# Editing a nanobody against ImpM

## The starting design

The starting design was a nanobody set against a largely helical surface of ImpM, a type VI secretion system protein from Burkholderiaceae. All structures and outcomes here were computed predictions, not measurements, and real binding may differ.

Target: MNAREQIDAGFYGKVRTHGDFVGRGLSDAFVRRWDAWLQRGLLAARTRYPDDWLDRYLAMPVWRFSACASVADECACTGVLMPGIDAVGRYFPFAIARRIDGEPRGGASPWHDEACALALSTLAPSFSLKAFEARLAALSARPFGCVACDSGSAWWTERGAPHRHDGALDADLFLHLLDDAA

Starting nanobody: EVKLVESGGGLVQPGGSLRLSCAASGGFSSITLDGWYRQTPGKQRDLVADILSTGSTNYGDSVKGRFTISRDNTKNTVYLQMNSLKPEDTAVYYCARLDLGTTKPLQGVKEYWGQGTQVTVSS

In silico complex, binder last:
């Protein structure tokens, strides 16, 4: 089995069954960068849209993404990002991600469709972290392709051309992810 | 509104087989996670098996290799084939559907449950 087939998908964010962040299978570097980016993004959204940032957050679709090496993690990675909420009603996005050996390639793939469905399942009243982790392990064993990025990241949904973002994950990117529904 | 109706439960001897059916009506989504859960008196519902609309399946540890979940999209029906049944498989079996076909994740995910069907494994 090659190294790409052994790289498990992990998760990080807030789910309805837990009062604090949940995560497994992602590097400490990924989690630090990702968390910091999203905290800055949420602050920017509240500042930019003081009267309706929550309506925009609630309308955010599940975004598929790819990120080049050194953007979110030392290695390139791919996954999905969706709006999340914890057991006490605090908002923070939920993500599934996996590392890529080399560069993102191969185009959009069914892997991301299943990852989106799995992320959405965390919102069910009957959500079980045990069942989720079992399905995530099965997803990790599947081959995938993803949209190429050059020196930053690429973000796509089921519609439209991918949005390409140069450089580091920043507040402007997060605002774009909220605004694309408009 | 989606309605789920289970059938196929009953009494069977150890080692026997049953096939449960869960027929869904009242709505369609292109993306669902359908499953079977079971519950004995005084315990929480446990996942038996589930299947994504993409065909991907997942099983509880105690039923792997004995139970098979499948779906027939033309009949909008999910099946649970239960083989090599044991007394500890005795429970009320519920089907559930999670509708994941939404553009608004936090507002759009819906969960539906059937009324349950009794499975009893006894000599």
């Amino acid at each position: 089995m090659n190294a790409r087939e052994q790289i498990d998908a992990g998760f990080y964010g807030k789910v309805r069954t837990h009062g604090d962040f949940v995560g497994r299978g992602l590097s400490d570097a990924f989690v630090r960068r990702w968390d910091a980016w999203l905290q800055r993004g949420l602050l920017a959204a509240r500042t930019r849209y003081p009267d309706d940032w929550l309506d925009r957050y609630l309308a955010m679709p599940v975004w598929r993404f790819s990120a080049c090496a050194s953007v979110a993690d030392e290695c390139a990675c791919t996954g999905v990002l969706m709006p999340g909420i914890d057991a006490v009603g605090r908002y923070f996005p939920f993500a599934i991600a996996r590392r890529i050996d080399g560069e993102p390639r191969g185009g959009a793939s069914p892997w991301h469709d299943e990852a989106c469905a799995l992320a959405l399942s965390t919102l069910a009243p009957s959500f079980s972290l045990k069942a989720f982790e079992a399905r995530l392990a099965a997803l990790s064993a599947r081959p995938f392709g993803c949209v190429a990025c050059d020196s930053g990241s690429a973000w796509w949904t089921e519609r439209g051309a991918p949005h390409r973002h140069d450089g580091a994950l920043d507040a402007d990117l997060f605002l774009h992810l909220l605004d694309d529904a408009a | 509104e989606v309605k789920l109706v289970e059938s196929g439960g009953g009494l069977v001897q150890p080692g026997g087989s049953l096939r449960l059916s869960c027929a869904a009506s009242g709505g369609f989504s292109s993306i669902t996670l359908d499953g079977w859960y079971r519950q004995t008196p005084g315990k929480q519902r446990d996942l038996v098996a589930d299947i994504l609309s993409t065909g991907s399946t997942n099983y509880g540890d105690s039923v792997k290799g004995r139970f098979t979940i499948s779906r027939d999209n033309t009949k909008n029906t999910v099946y649970l084939q239960m083989n090599s049944l044991k007394p500890e498989d005795t429970a009320v079996y519920y089907c559930a559907r999670l509708d994941l076909g939404t553009t608004k994740p936090l507002q759009g995910v819906k969960e539906y449950w059937g009324q349950g069907t009794q499975v009893t494994v006894s000599s």

Residues are numbered sequentially along each chain. In the binder's CDR2 loop, Asp50 formed a salt bridge with target Arg135, which binder Leu52, Ser56 and Asn58 also contacted. CDR3 covered a mostly hydrophobic surface that included target Leu58, Pro83, Leu120 and Leu123.

## Design 1: p.Thr103Ser

With p.Thr103Ser, the binder was predicted to bind equally well. Either side chain at this CDR3 position only grazed target Ala59, Met60 and Pro61, so the threonine's methyl group apparently mattered little. The start remained the running best.

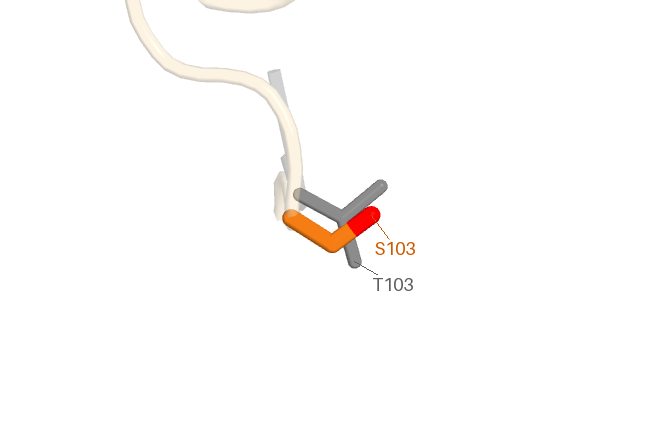
The p.Thr103Ser site, with no target residue near enough to draw; close-ups show old side chains in gray, new ones in orange and target residues in blue. These views use one predicted model apiece and draw its polar contacts as dashes; the text follows the consensus of the predictions, so the two can differ.

## Design 2: p.Val109Leu

Compared with the running best, p.Val109Leu showed essentially no change in predicted affinity. In CDR3, valine had rested against target Leu120 and Leu123, whereas leucine kept only Leu123. Contacts elsewhere were both gained and lost, perhaps cancelling out, and the edit was dropped.

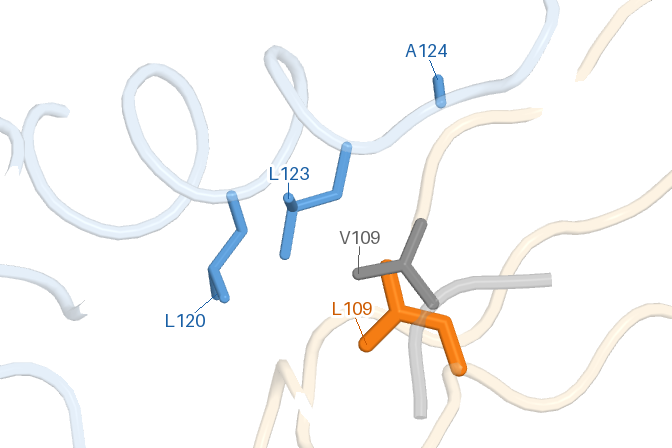
The p.Val109Leu site beside target Leu120, Leu123 and Ala124.

## Design 3: p.Leu100Phe

The prediction for p.Leu100Phe: a better binder. This CDR3 leucine had contacted target Ala117 and Leu120, and phenylalanine retained Leu120. Binder Ile31 now met both, and framework Tyr37 hydrogen-bonded to target Ser126, although CDR2 lost some contacts. The ring may have seated the binder better on this hydrophobic patch. This design became the running best.

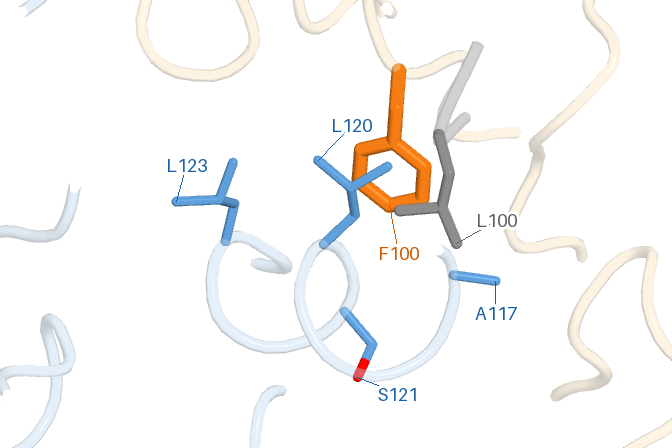
The p.Leu100Phe site with target Ala117, Leu120, Ser121 and Leu123.

## Design 4: p.Phe100Arg

Against the target, p.Phe100Arg made for a far worse predicted binder. The nanobody could no longer be placed reliably, so its new contacts were unknown. A charged group was probably a poor substitute for the ring beside target Leu120. Phe100 stayed.

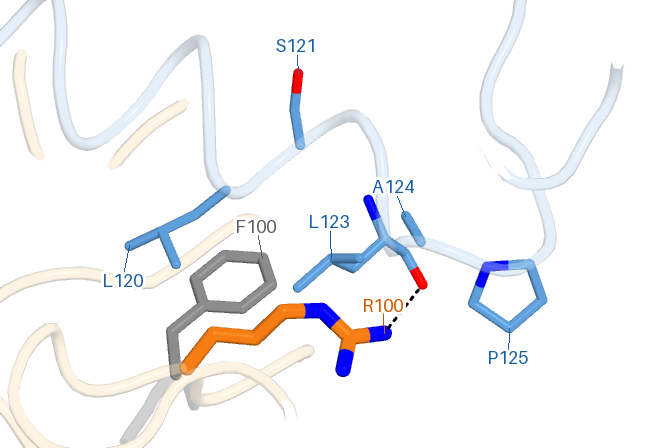
The p.Phe100Arg site with target Leu120, Ser121, Leu123 and Ala124.

## Design 5: p.Ser30His + p.Lys104Met + p.Leu106Asn

With p.Ser30His + p.Lys104Met + p.Leu106Asn, the binder was expected to bind worse. CDR1 position 30 lost a faint touch on target Glu158, while CDR3 Met104 still met target Ala59. Binder Asn106 kept leucine's neighbours, target Leu58, Pro83 and Leu123, and added a hydrogen bond to the Pro83 backbone. Placing a polar amide there may have cost more than the bond returned, but no edit was tested alone. None was kept.

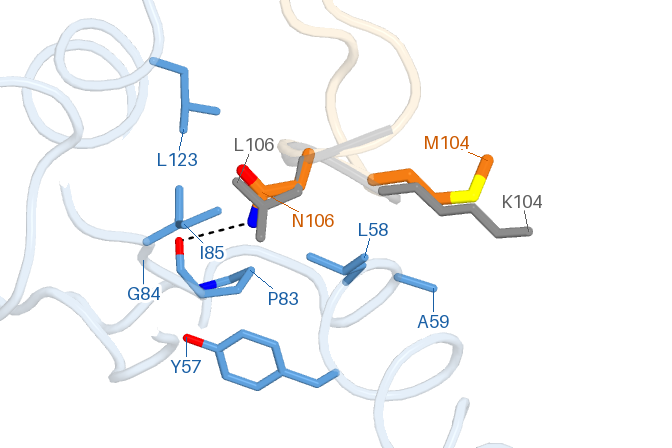
The p.Leu106Asn and p.Lys104Met sites with target Leu58, Ala59, Pro83 and Leu123.

## Design 6: p.Asp50Ser + p.Ile51Asp + p.Leu52Gln

Relative to the running best, p.Asp50Ser + p.Ile51Asp + p.Leu52Gln showed a large loss of predicted affinity, and no dependable placement emerged. In CDR2, Asp50 had paired with target Arg135, Ile51 had brushed it, and Leu52 had lain against target Ala117, Leu118 and Arg135. Removing both the salt bridge and the nonpolar packing was a plausible cause. The set was discarded.

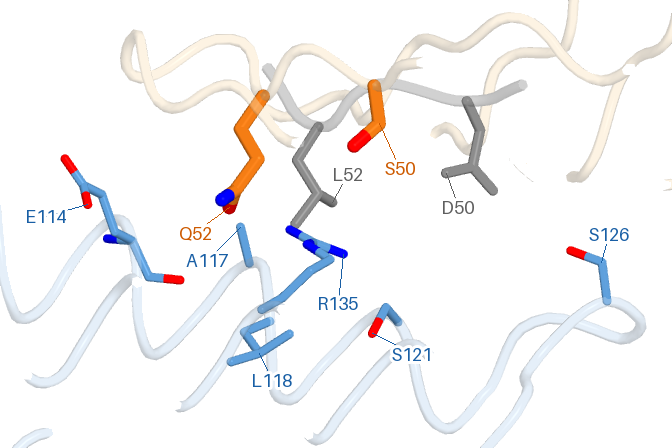
The p.Leu52Gln and p.Asp50Ser sites with target Ala117, Leu118 and Arg135.

## Design 7: p.Asp50Tyr + p.Thr54Met + p.Phe100Val

The forecast for p.Asp50Tyr + p.Thr54Met + p.Phe100Val: a far worse binder. The edits removed the charge facing target Arg135, replaced the CDR2 threonine against target Glu114 and shrank the side chain on target Leu120. The resulting complex was too uncertain to interpret, and any of the three could have contributed. The running best stood.

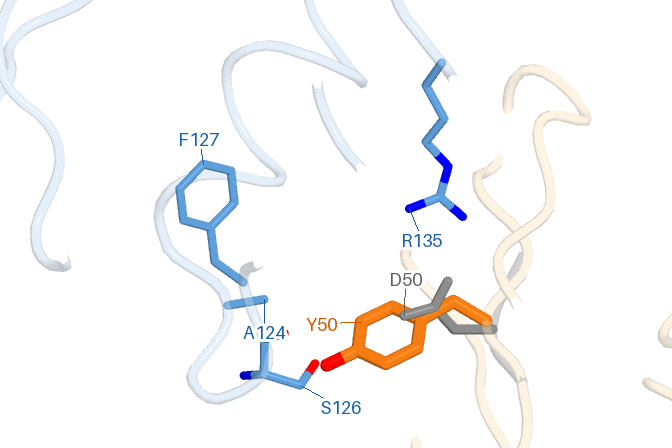
The p.Asp50Tyr site, laid onto the earlier design's pose, with target Ser126, Phe127 and Arg135.

## Design 8: p.Lys104Arg

Against ImpM, p.Lys104Arg made for a better predicted binder. Arginine preserved this CDR3 position's contact with target Ala59 and added a salt bridge to target Asp55. Since lysine is also positive, the benefit probably came from arginine's longer reach and broader charged group. The edit joined Phe100 in the running best.

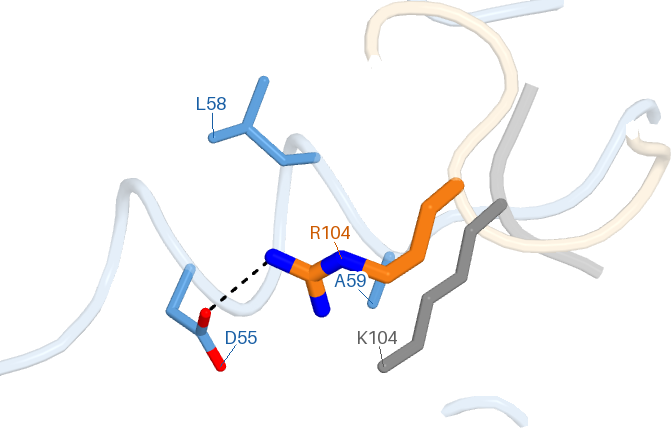
The p.Lys104Arg site with target Asp55, Leu58 and Ala59.

## Design 9: p.Leu52Phe

With p.Leu52Phe, the binder was predicted to bind far worse. The ring kept target Ala117 and Arg135 but exchanged Leu118 for Ser121, and binder Ser56 stopped packing against that arginine. Extra bulk may have disturbed CDR2, though these modest shifts hardly explained so large a loss. Leu52 stayed.

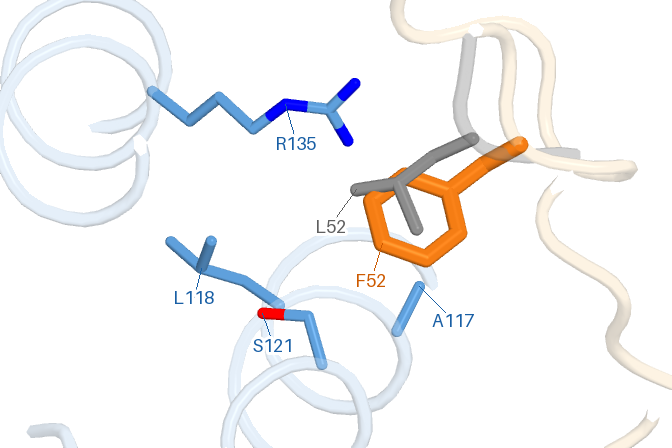
The p.Leu52Phe site with target Ala117, Leu118, Ser121 and Arg135.

## Design 10: p.Ile31Val

Compared with the running best, p.Ile31Val showed about the same computed affinity. The shorter CDR1 side chain still reached target Ala117 and Leu120, suggesting that isoleucine's extra carbon was dispensable. The edit was not carried forward.

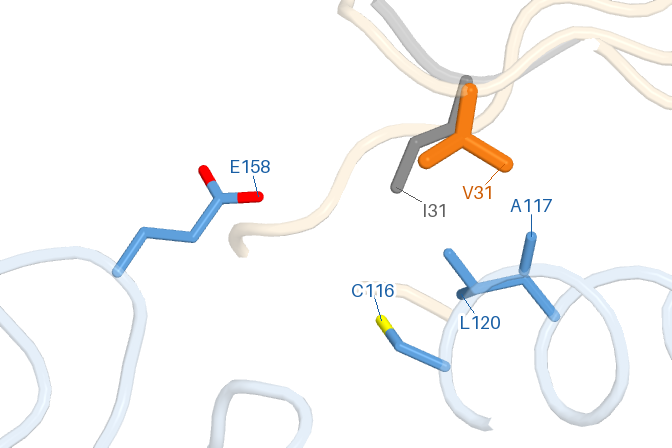
The p.Ile31Val site with target Cys116, Ala117, Leu120 and Glu158.

## Design 11: p.Leu52Tyr + p.Leu98Tyr + p.Phe100Leu

The prediction for p.Leu52Tyr + p.Leu98Tyr + p.Phe100Leu: a far worse binder, with no trustworthy binding geometry. Binder position 52 again received a ring, and position 100 reverted to the less favored leucine. Both were plausible liabilities, leaving the effect of replacing CDR3 Leu98, which had contacted target Ala124 and Pro125, unresolved. All were dropped.

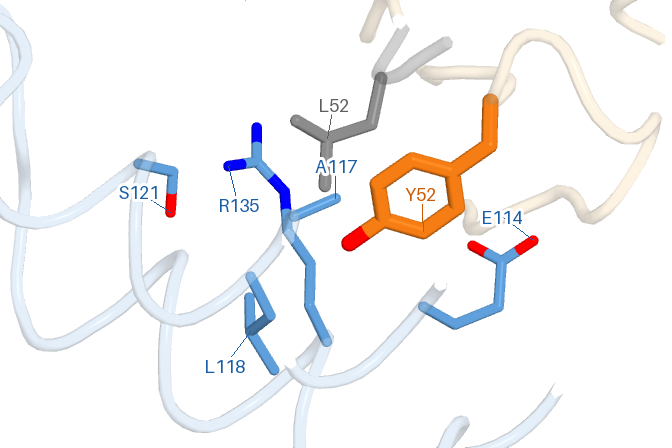
The p.Leu52Tyr site with target Ala117, Leu118, Ser121 and Arg135.

## Design 12: p.Ile31Val + p.Asn58Gly + p.Gln107Arg

Against the target, p.Ile31Val + p.Asn58Gly + p.Gln107Arg made for a much weaker modelled binder. Binder Val31 kept its contacts and had been neutral alone. In CDR2, Gly58 gave up asparagine's packing against target Ala131 and only skimmed target Arg135. In CDR3, Arg107 retained target Leu58 and gained a salt bridge to target Asp55. Glycine may have loosened CDR2, or Arg107 may have competed with binder Arg104. A new salt bridge thus guaranteed nothing, and the set was discarded.

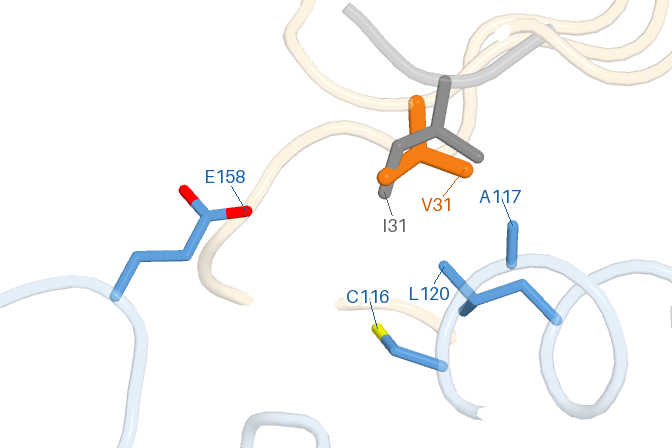
The p.Ile31Val site in this combination, with target Cys116, Ala117, Leu120 and Glu158.

## Design 13: p.Ile31Asn

With p.Ile31Asn, the binder was expected to bind about equally well. Asparagine lost target Ala117 but kept Leu120. Meanwhile, binder Phe100 reached target Leu123, and binder Leu106 gained a backbone hydrogen bond with target Arg16, possibly compensating. Position 31 seemed tolerant, and Ile31 remained.

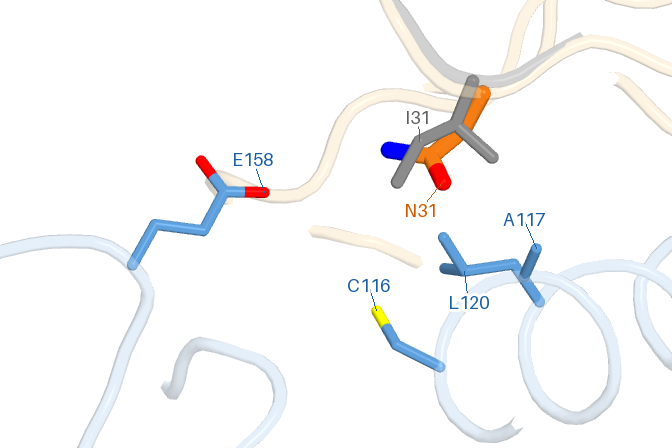
The p.Ile31Asn site with target Cys116, Ala117, Leu120 and Glu158.

## Design 14: p.Thr102Lys

Relative to the running best, p.Thr102Lys showed a loss of predicted affinity. This CDR3 threonine had lightly touched target Pro61, Val62, Leu120 and Glu158. Lysine only grazed Glu158 and formed no salt bridge. Its charge probably suited the otherwise nonpolar surroundings poorly, and the edit was dropped.

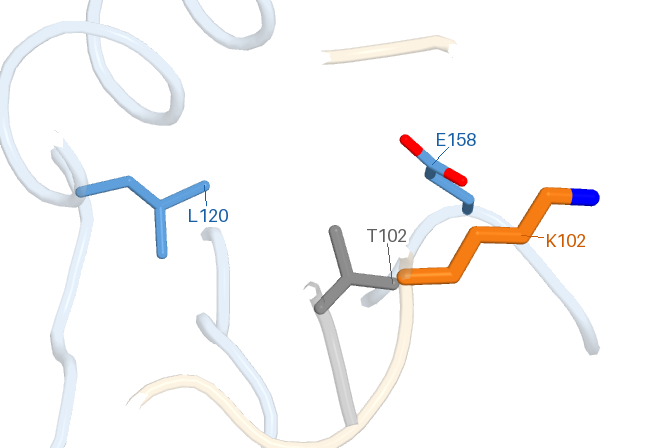
The p.Thr102Lys site with target Leu120 and Glu158.

## Design 15: p.Gly101Ser + p.Thr102Leu + p.Thr103Ser

The forecast for p.Gly101Ser + p.Thr102Leu + p.Thr103Ser: a better binder. Where threonine had made glancing contacts, binder Leu102 nestled against target Val62, Cys116, Leu120 and Glu158, and its backbone hydrogen-bonded to that of Val62. Binder Ser101, like glycine, only brushed target Leu120, and Ser103 picked up faint contacts with target Ala59, Met60 and Pro61. Leucine filling a mostly nonpolar space was the likeliest explanation, although no design isolated it. All three edits entered the running best.

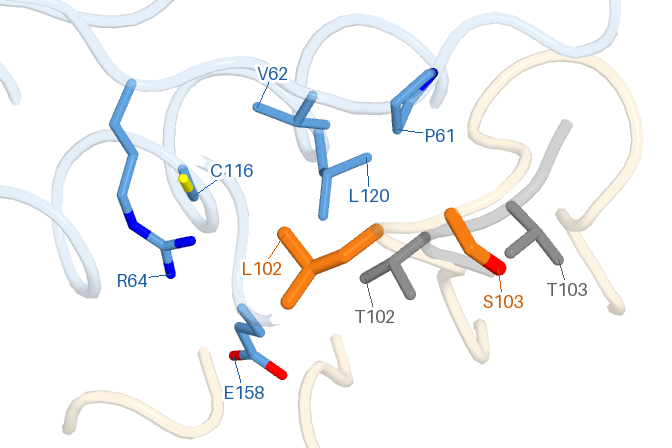
The p.Thr102Leu and p.Thr103Ser sites with target Pro61, Val62, Cys116, Leu120 and Glu158.

## The resulting nanobody

The overall best was design 15, carrying p.Leu100Phe + p.Gly101Ser + p.Thr102Leu + p.Thr103Ser + p.Lys104Arg, all in CDR3. It was predicted to bind far better than the start, with a confidently modelled interface.

Final nanobody: EVKLVESGGGLVQPGGSLRLSCAASGGFSSITLDGWYRQTPGKQRDLVADILSTGSTNYGDSVKGRFTISRDNTKNTVYLQMNSLKPEDTAVYYCARLDFSLSRPLQGVKEYWGQGTQVTVSS

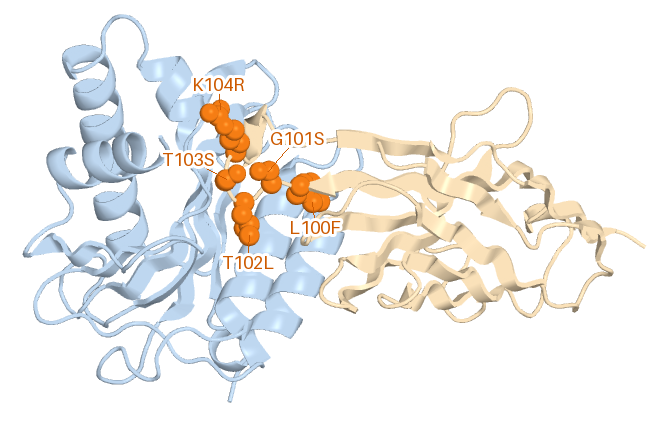
The whole final complex, with the target in pale blue, the binder in pale orange and side chains that differ from the start as orange spheres.

## What this target wants from a binder

The predictions favored a hydrophobic CDR3 face: Phe100 and Leu102 around target Leu120, Pro105 and Leu106 around target Pro83, and Leu98 and Val109 along target Leu123 to Pro125. They preferred arginine to lysine at binder position 104, although its salt bridge to target Asp55 was not among the final contacts. In CDR2, they favored keeping acidic Asp50, aliphatic Leu52 and hydrogen-bonding Ser56 around target Arg135, with Asn58 against target Ala131.

Binder positions 31, 103 and 109 tolerated the single edits tried. The predictions argued against positive charge at binder positions 100 and 102 and an aromatic ring at 52. Less certainly, because the evidence came from combined edits, they also disfavored losing the acid at 50, glycine at 58 and a polar side chain at 106.